Q: Which surface of the target, a DUF6188 family protein from Nocardia, does this 71-residue minibinder cover?

Target sequence: MPISKGSILTELEDRWILPLRGQSVMSTTRRDNVIELTTDEGCMITVDMAALLSPGHATKSDPDRRPLITWDASVVEEAVCARIISSVGFKSGTLRVKFENGWTLLARKDDATASVRFGDDSLWRQTPSGGVLD

Starting binder: NEEEELKKLKAEEDDEESKDLVEAVLKIKKNGGKYEGPDDKEYDFETVKKKIEEYAKKGNFEAIKKLLKFL

Here is the predicted structure of the unmutated complex.
């Protein structure tokens, strides 16, 4: 059996390191204005299509950082259907996921909704006041 | 020389949180004490230093301990 959710969760002053490292996103589903990424261990990452995607670090200075909705759907799938090397839920409400292929997904609190769950259990989600672990 | 050492440290790290902090040190030294974090907030030198010290206490962050000599 894979390691259960929360067994390798690390809390830092401003963020939680979510236990998704090493999982591979196997499929994506688009509904309404969100995309759902499903991993090989049953985790689901849901972000608003206004979330930013970048072939690099997704910083403000990155010229290719732009909303998911502005990328071709096939590019999005190739970028995010990959092994996760980092998943961070910030206490400020930002979600950042980095993939082995170099792409970064960034859902900022003011721009895009975001949540991470294992099955029906929430791991992390945005609220109006920030990110919560529940 | 210092910049090159930091770039090598970043390139050799497998841990993305450690890479974030190496990048912060690089930007602090290059931009006069300012770092723009992944939440698009601007952090000053003292804040980045405190983060590095916190991460060094929290566990297995050997690369973070090496960053202390560059502060």
């Amino acid at each position: 059996m894979p390691i259960s959710k929360g067994s390798i969760l690390t809390e830092l002053e401003d963020r939680w390191i979510l236990p998704l490292r090493g999982q591979s996103v196997m499929s994506t589903t688009r509904r309404d204005n969100v995309i759902e990424l499903t991993t090989d261990e049953g985790c689901m990452i849901t972000v608003d299509m206004a979330a930013l995607l970048s072939p690099g670090h997704a910083t403000k200075s990155d010229p290719d950082r732009r909303p998911l909705i502005t990328w071709d759907a096939s590019v999005v799938e190739e970028a995010v259907c990959a092994r996760i090397i980092s998943s961070v839920g910030f206490k400020s409400g930002t979600l950042r996921v980095k993939f082995e292929n170099g792409w970064t997904l960034l859902a900022r609190k003011d721009d895009a909704t975001a949540s991470v769950r294992f099955g029906d259990d929430s791991l992390w989600r945005q609220t109006p006041s920030g990110g919560v672990l529940d | 020389n210092e910049e090159e050492e930091l770039k090598k440290l970043k390139a050799e790290e497998d841990d993305e949180e450690s890479k974030d902090l190496v990048e912060a040190v690089l930007k602090i030294k290059k931009n006069g004490g300012k770092y723009e974090g992944p939440d698009d907030k601007e952090y000053d030198f003292e804040t980045v230093k405190k983060k590095i010290e916190e991460y060094a206490k929290k566990g297995n962050f050997e690369a973070i301990k090496k960053l202390l000599k560059f502060l």

A: It covers a set of strands and their neighbouring loops. There the target offers basic side chains such as Arg15, Arg96 and Lys98, nonpolar ones such as Leu12 and Phe90, and the acidic Glu13 and Asp14. Every structure and outcome here comes from computed models of the interface, not from measurement.

Q: Does predicted binding rise after swapping binder Asp20 to Gln, in helix 2?

A: No, it falls. Asp20 forms salt bridges with target Arg96 and Lys98, which a neutral amide cannot do. The mutant has no reliable pose, so lost charge is only a likely explanation.

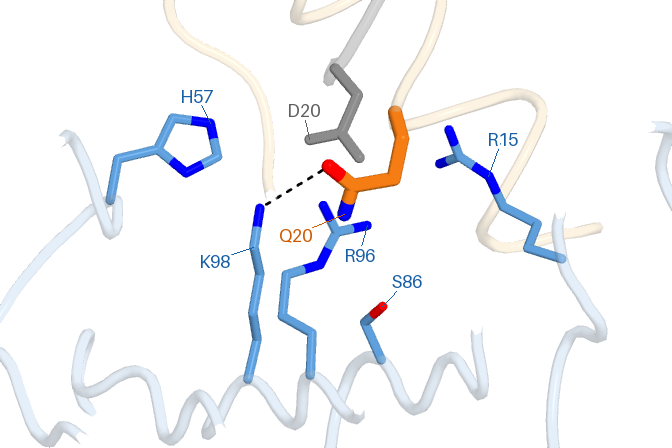
Asp20 to Gln, with the old side chain gray, the new one orange, and target residues including Arg96 and Lys98 blue. The close-ups each come from a single predicted structure, whose polar contacts are dashed; only those that persist from model to model count as bonds in the text.

Q: Should I expect Glu17 to Asp, in the same helix, to leave binding intact or change it?

A: Expect a change for the worse. Glu17 pairs with target Arg15 and Arg96 and rests against Ile17. Aspartate keeps the charge but may fall short in this arrangement; its own contacts are uncertain.

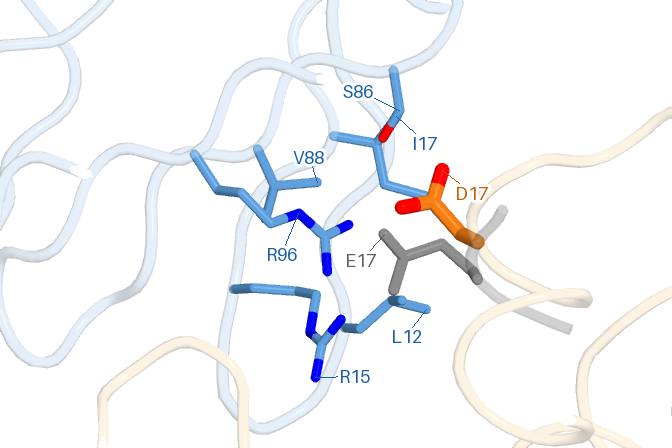
Glu17 to Asp, near target Arg15, Ile17 and Arg96.

Q: In what direction, if any, would Glu36 to Asp, in binder strand 1, move binding?

A: Downward, in the prediction. Glu36 lies against target Lys60 in a salt bridge. With the shorter acid the binder cannot be placed with confidence, leaving the cause unclear.

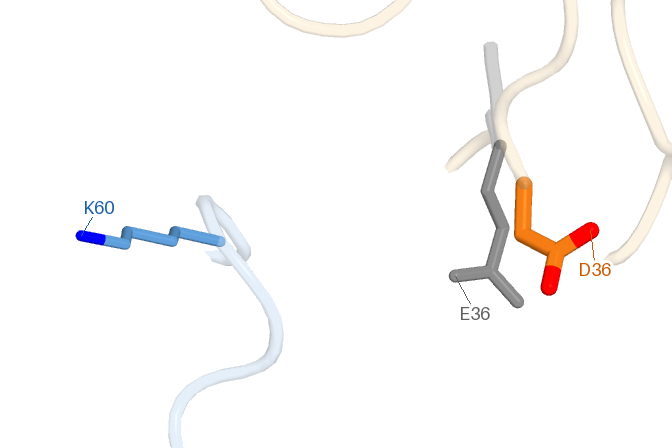
Glu36 to Asp, beside target Lys60.

Q: Which direction does affinity move with Glu16 to Ala, in binder helix 2?

A: Predicted affinity moves downward. Glu16 fits against target Ile85, Ser86 and Lys98 and pairs with the lysine's charge. Alanine's methyl group offers neither reach nor charge, though no dependable pose shows what is lost.

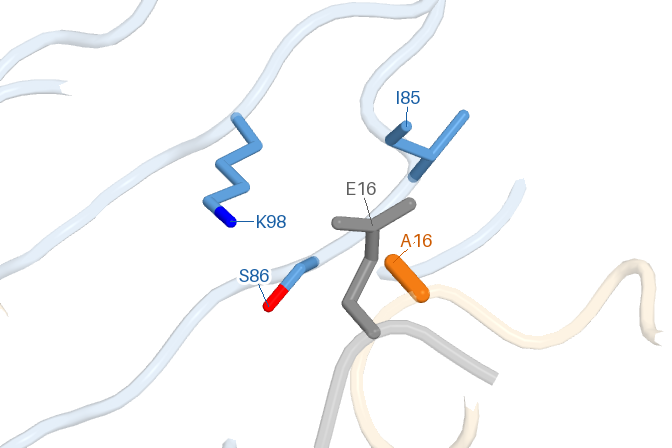
Glu16 to Ala, with target Ile85, Ser86 and Lys98.

Q: Does the Glu16 to Asp mutant still hold onto the target as well as before?

A: No, it is predicted to hold less well, and its placement is doubtful. Since alanine and aspartate both lose ground, glutamate's length probably helps it reach target Ile85, Ser86 and Lys98.

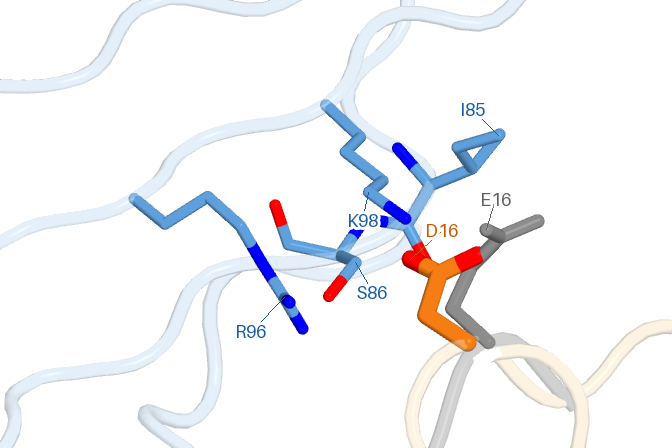
Glu16 to Asp, overlaid on the earlier pose by target Ile85, Ser86 and Lys98.

Q: Does binding rise after Glu16 to Pro together with Glu54 to Arg, in binder helix 3?

A: No, predicted binding falls, and no clear pose emerges. Glu54 hydrogen-bonds to the backbone of target Glu13 but sits near its negative charge, a repulsion arginine could relieve. Proline removes the Glu16 side chain from target Lys98 and may disturb helix 2. Neither swap can be blamed separately, and the starting binder remains the best design so far.

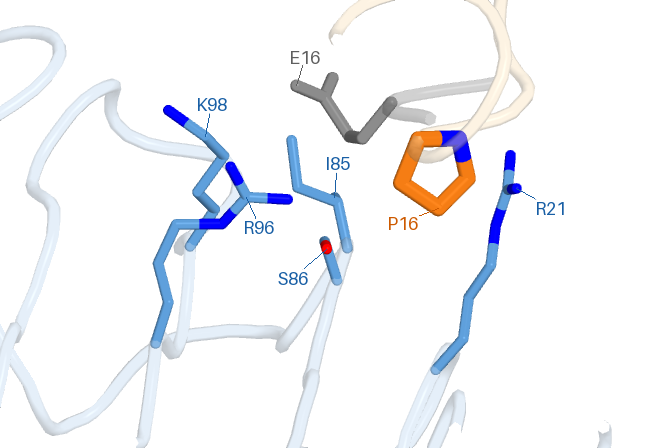
Glu16 to Pro, near target Ile85, Ser86 and Lys98.

Q: Should I expect Pro38 to Asp, in a binder loop, to leave binding intact or change it?

A: Expect a large change for the better. Proline rests on target Phe90, whereas aspartate forms salt bridges with target Arg65 and Arg96 and lies against Arg96 and Leu106. An acid among these arginines seems to outweigh the losses: binder Glu16 gives up its bridge to target Lys98, and binder Asp40 leaves target Lys60 and Arg65. Asp38 is carried forward.

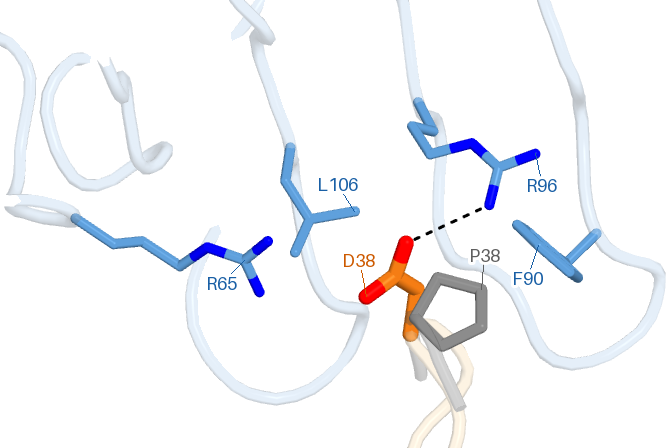
Pro38 to Asp, among target Arg65, Phe90, Arg96 and Leu106.

Q: In what direction, if any, would Asp40 to Leu, in binder strand 2, move binding?

A: Downward, as modelled. Asp40 has a salt bridge to target Arg108; the mutant sits differently, with leucine against target Arg21. A nonpolar side chain may suit the basic site poorly, but the changed pose clouds the cause.

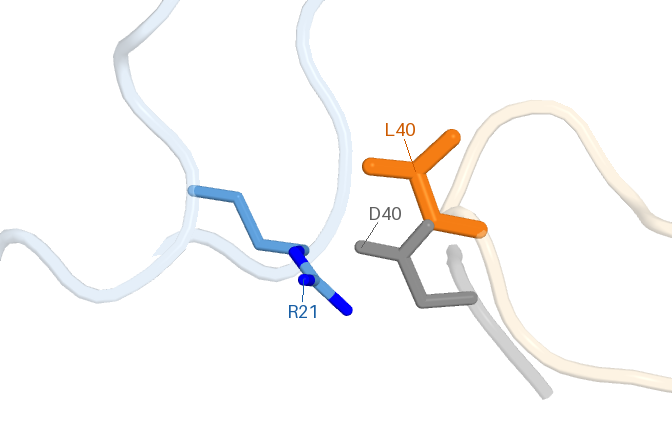
Asp40 to Leu by target Arg21, with the old binder overlaid on the new pose.

Q: Which direction does affinity move with Gly59 to Tyr, in the loop after binder helix 3?

A: Computed affinity moves upward. Glycine has no lasting contact, while tyrosine lies against target Lys5 and Thr10 and hydrogen-bonds to Thr10, apparently extending the interface. Binder Asp15 trades target Arg21 for Lys5, and binder Glu16 regains its bridge to target Lys98. Tyr59 joins Asp38 in the best design so far.

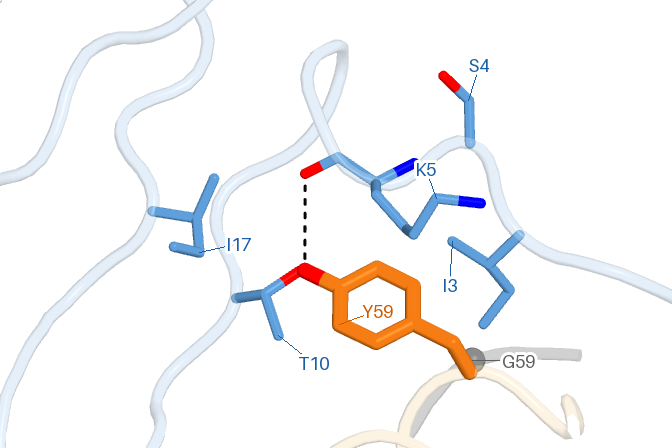
Gly59 to Tyr, near target Lys5 and Thr10.

Q: With Asp39 to Asn, in the loop before strand 2, does the binder still hold on as well?

A: No, it is predicted to hold far less well, with no trustworthy pose. Asp39 touches target Phe90 and sits near the like charge of target Asp14, so a neutral amide might seem a relief. The contacts do not explain this loss.

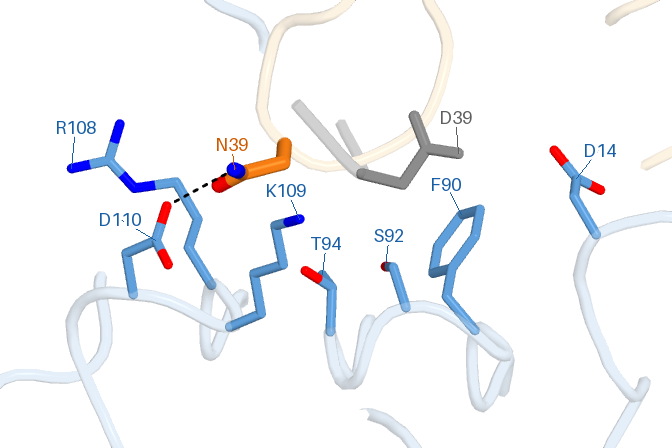
Asp39 to Asn, with target Asp14, Phe90 and Ser92.

Q: Does binding rise after Asp40 to Gly plus Lys66 to Ile, in binder helix 4?

A: No, predicted binding stays about flat. Glycine gives up the bridge to target Arg108, but that arginine gains a salt bridge with binder Glu36 and a hydrogen bond to the backbone of binder Asp38, which may compensate. Position 66 has no steady contact either way. Neither swap is kept.

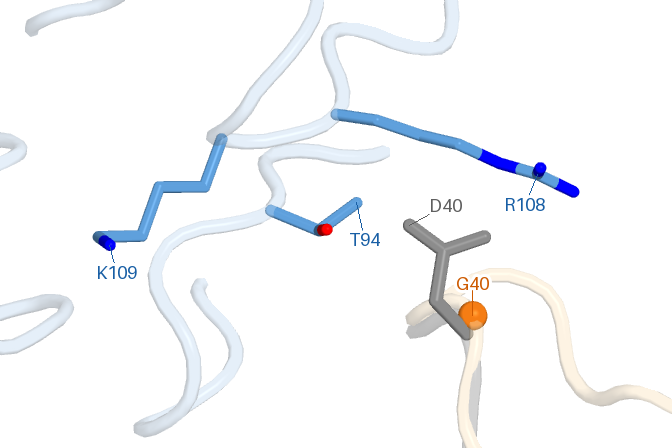
Asp40 to Gly, near target Thr94, Arg108 and Lys109.

Q: Should I expect Asp39 to Leu with Lys41 to Glu, in binder strand 2, to leave binding intact or change it?

A: Expect a large change for the worse. Asp39 lies on target Phe90, Lys41 only grazes target Ser92, and the mutant's contacts are unresolved. The loss echoes the earlier replacement of Asp39, although the charge reversal at 41 could contribute.

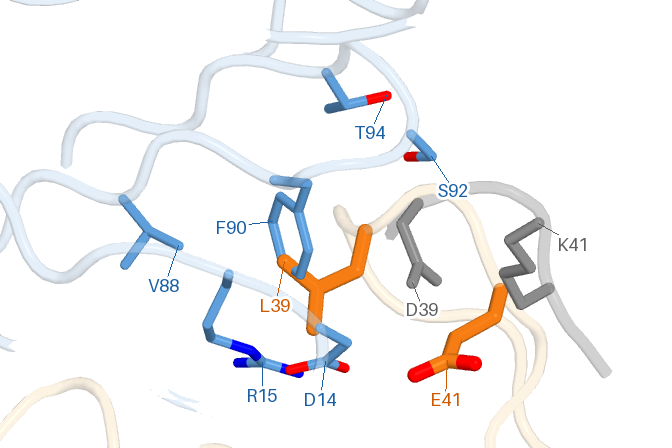
Asp39 to Leu and Lys41 to Glu, overlaid on the earlier pose by target Phe90 and Ser92.

Q: In what direction, if any, would Glu17 to Asp with Lys51 to Thr, in binder helix 3, move binding?

A: Sharply upward, in the prediction. By now Glu17 only hydrogen-bonds to target Ser86; aspartate keeps that bond and adds a bridge to target Arg21. Lys51 pairs with target Asp14 but sits near the positive Arg15. Threonine avoids that repulsion, hydrogen-bonds to target Asp14 and nestles against Leu12.

The pose also shifts. Binder Asp15 returns from target Lys5 to Arg21, binder Glu36 pairs with target Lys60, and binder Asp38 loses target Arg65. Binder Asp39 escapes target Asp14 and hydrogen-bonds to target Ser92. Both swaps are kept, and neither earns sole credit. Asp17 alone is unfavorable in the starting binder, so context seems to matter.

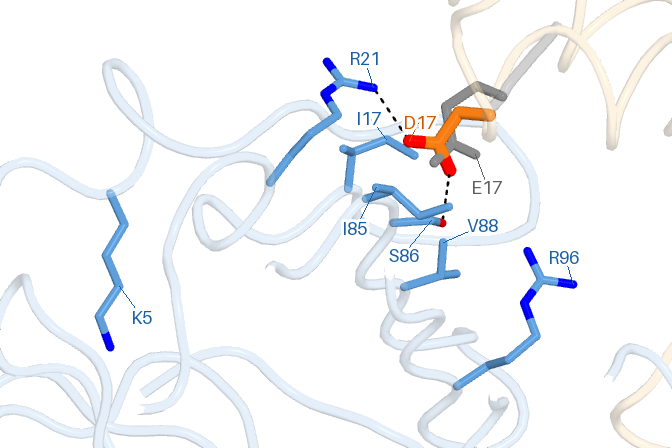
Glu17 to Asp, near target Arg21, Ser86 and Arg96.

Q: Which direction does affinity move with binder Glu54 to Ser?

A: Predicted affinity stays about where it is. Serine still touches target Leu12 but loses glutamate's packing and backbone hydrogen bond with target Glu13. It also removes the repulsion from that acid, so the effects may cancel. Glu54 stays.

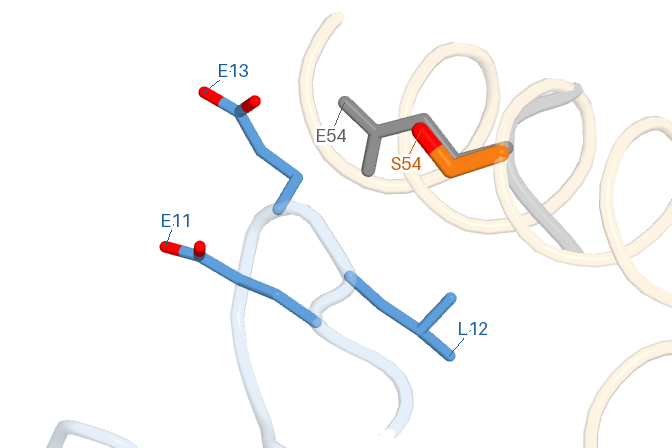
Glu54 to Ser, beside target Glu11, Leu12 and Glu13.

Q: Does a mutant combining Asp39 to Asn and Asp40 to Gly still hold on as well?

A: No, it holds less well in the model. Asparagine keeps the contacts with target Phe90 and Thr94 and the hydrogen bond to Ser92, while glycine loses the bridges to target Lys60 and Arg108. The backbone of binder Asp38 picks up target Arg108, and binder Tyr43 replaces Thr51 in bonding to target Asp14. Less negative charge beside a basic patch is a plausible cause, though either swap could be responsible.

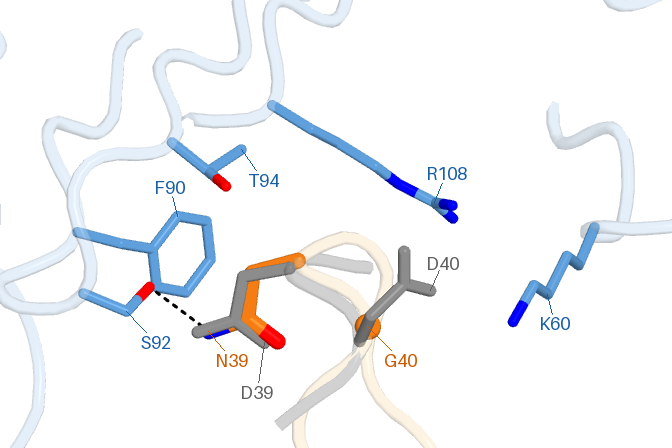
Asp39 to Asn and Asp40 to Gly, with target Lys60, Phe90, Ser92 and Arg108.

Q: Does binding rise after binder Glu36 to Tyr?

A: No, computed binding stays roughly flat. The bridge to target Lys60 goes, and tyrosine finds no regular partner. That bridge appears dispensable here, so it does not readily explain the earlier loss with aspartate. Glu36 stays.

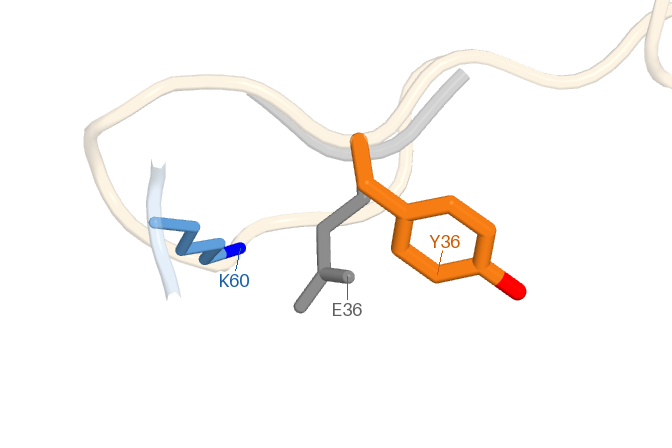
Glu36 to Tyr, beside target Lys60.

Q: Should I expect binder Asp40 to Trp to leave binding intact or change it?

A: Expect it to become much worse. Tryptophan lies against target Lys60 and Arg108 but cannot replace aspartate's salt bridges to them. The pose shifts, breaking the bridge from binder Asp20 to target Lys98 and the hydrogen bond from binder Tyr55 to target Arg21. Since leucine also loses and glycine is tolerated in one pairing, bulk may matter alongside charge.

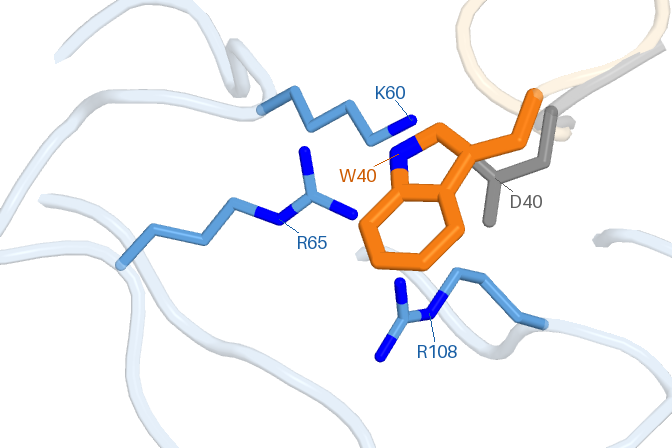
Asp40 to Trp, among target Lys60, Arg65 and Arg108.

Q: In what direction, if any, would binder Asp17 to Asn move binding?

A: Downward, by prediction. Asparagine keeps the hydrogen bond to target Ser86 but loses the bridge to Arg21. Binder Asp20 also loses its bridge to target Lys98, and binder Tyr55 its bond to target Arg21. With size nearly unchanged, the missing charge is the likely cause.

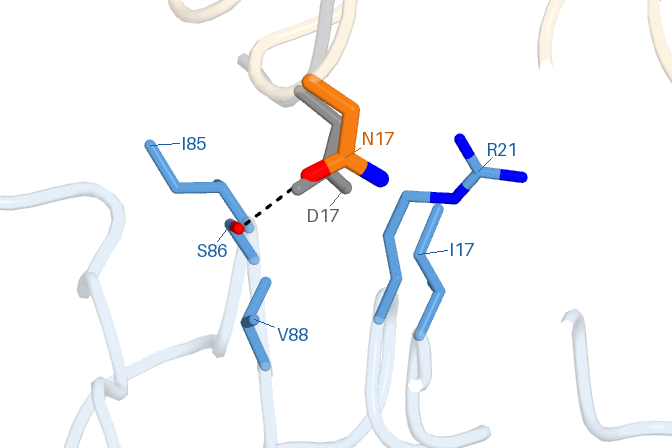
Asp17 to Asn, near target Arg21 and Ser86.

Q: Which design comes out best overall?

A: The one combining Glu17 to Asp, Pro38 to Asp, Lys51 to Thr and Gly59 to Tyr. Its predicted binding is far better than the starting binder's, and its interface is modelled with confidence.

Final sequence: NEEEELKKLKAEEDDEDSKDLVEAVLKIKKNGGKYEGDDDKEYDFETVKKTIEEYAKKYNFEAIKKLLKFL

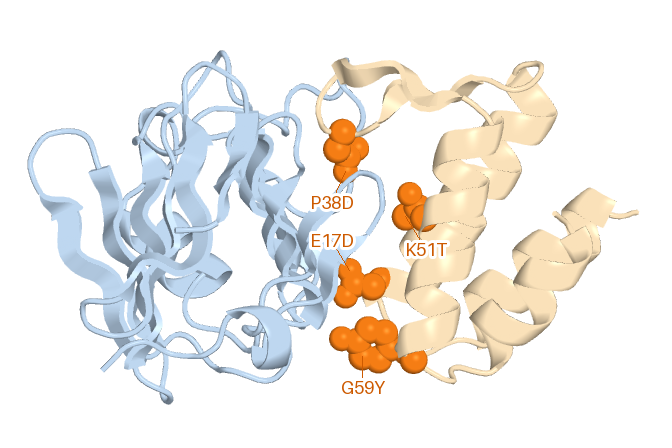
The whole final complex, with the target pale blue, the binder pale orange and the changed side chains as orange spheres.

Q: What does this target want from a binder?

A: The predictions favor acids of suitable length facing its basic surface. In binder helix 2, that means Glu16 for target Lys98, Asp17 for target Arg21 in the final setting, and Asp20 for target Arg15, Arg96 and Lys98. Further along, they favor Asp38 against target Arg96, Asp39 by target Phe90 and Ser92, and Asp40 for target Lys60 and Arg108. Uncharged side chains suit the target's Thr10 and Leu12: binder Tyr59 on the former, and Tyr55 with Thr51 on the latter, though the threonine's gain is seen only alongside Asp17.

Binder positions 36 and 54 tolerate tyrosine and serine respectively, without benefit. The predictions argue against shortening Glu16, neutralizing positions 17, 20 or 39, and putting a bulky nonpolar side chain at 40.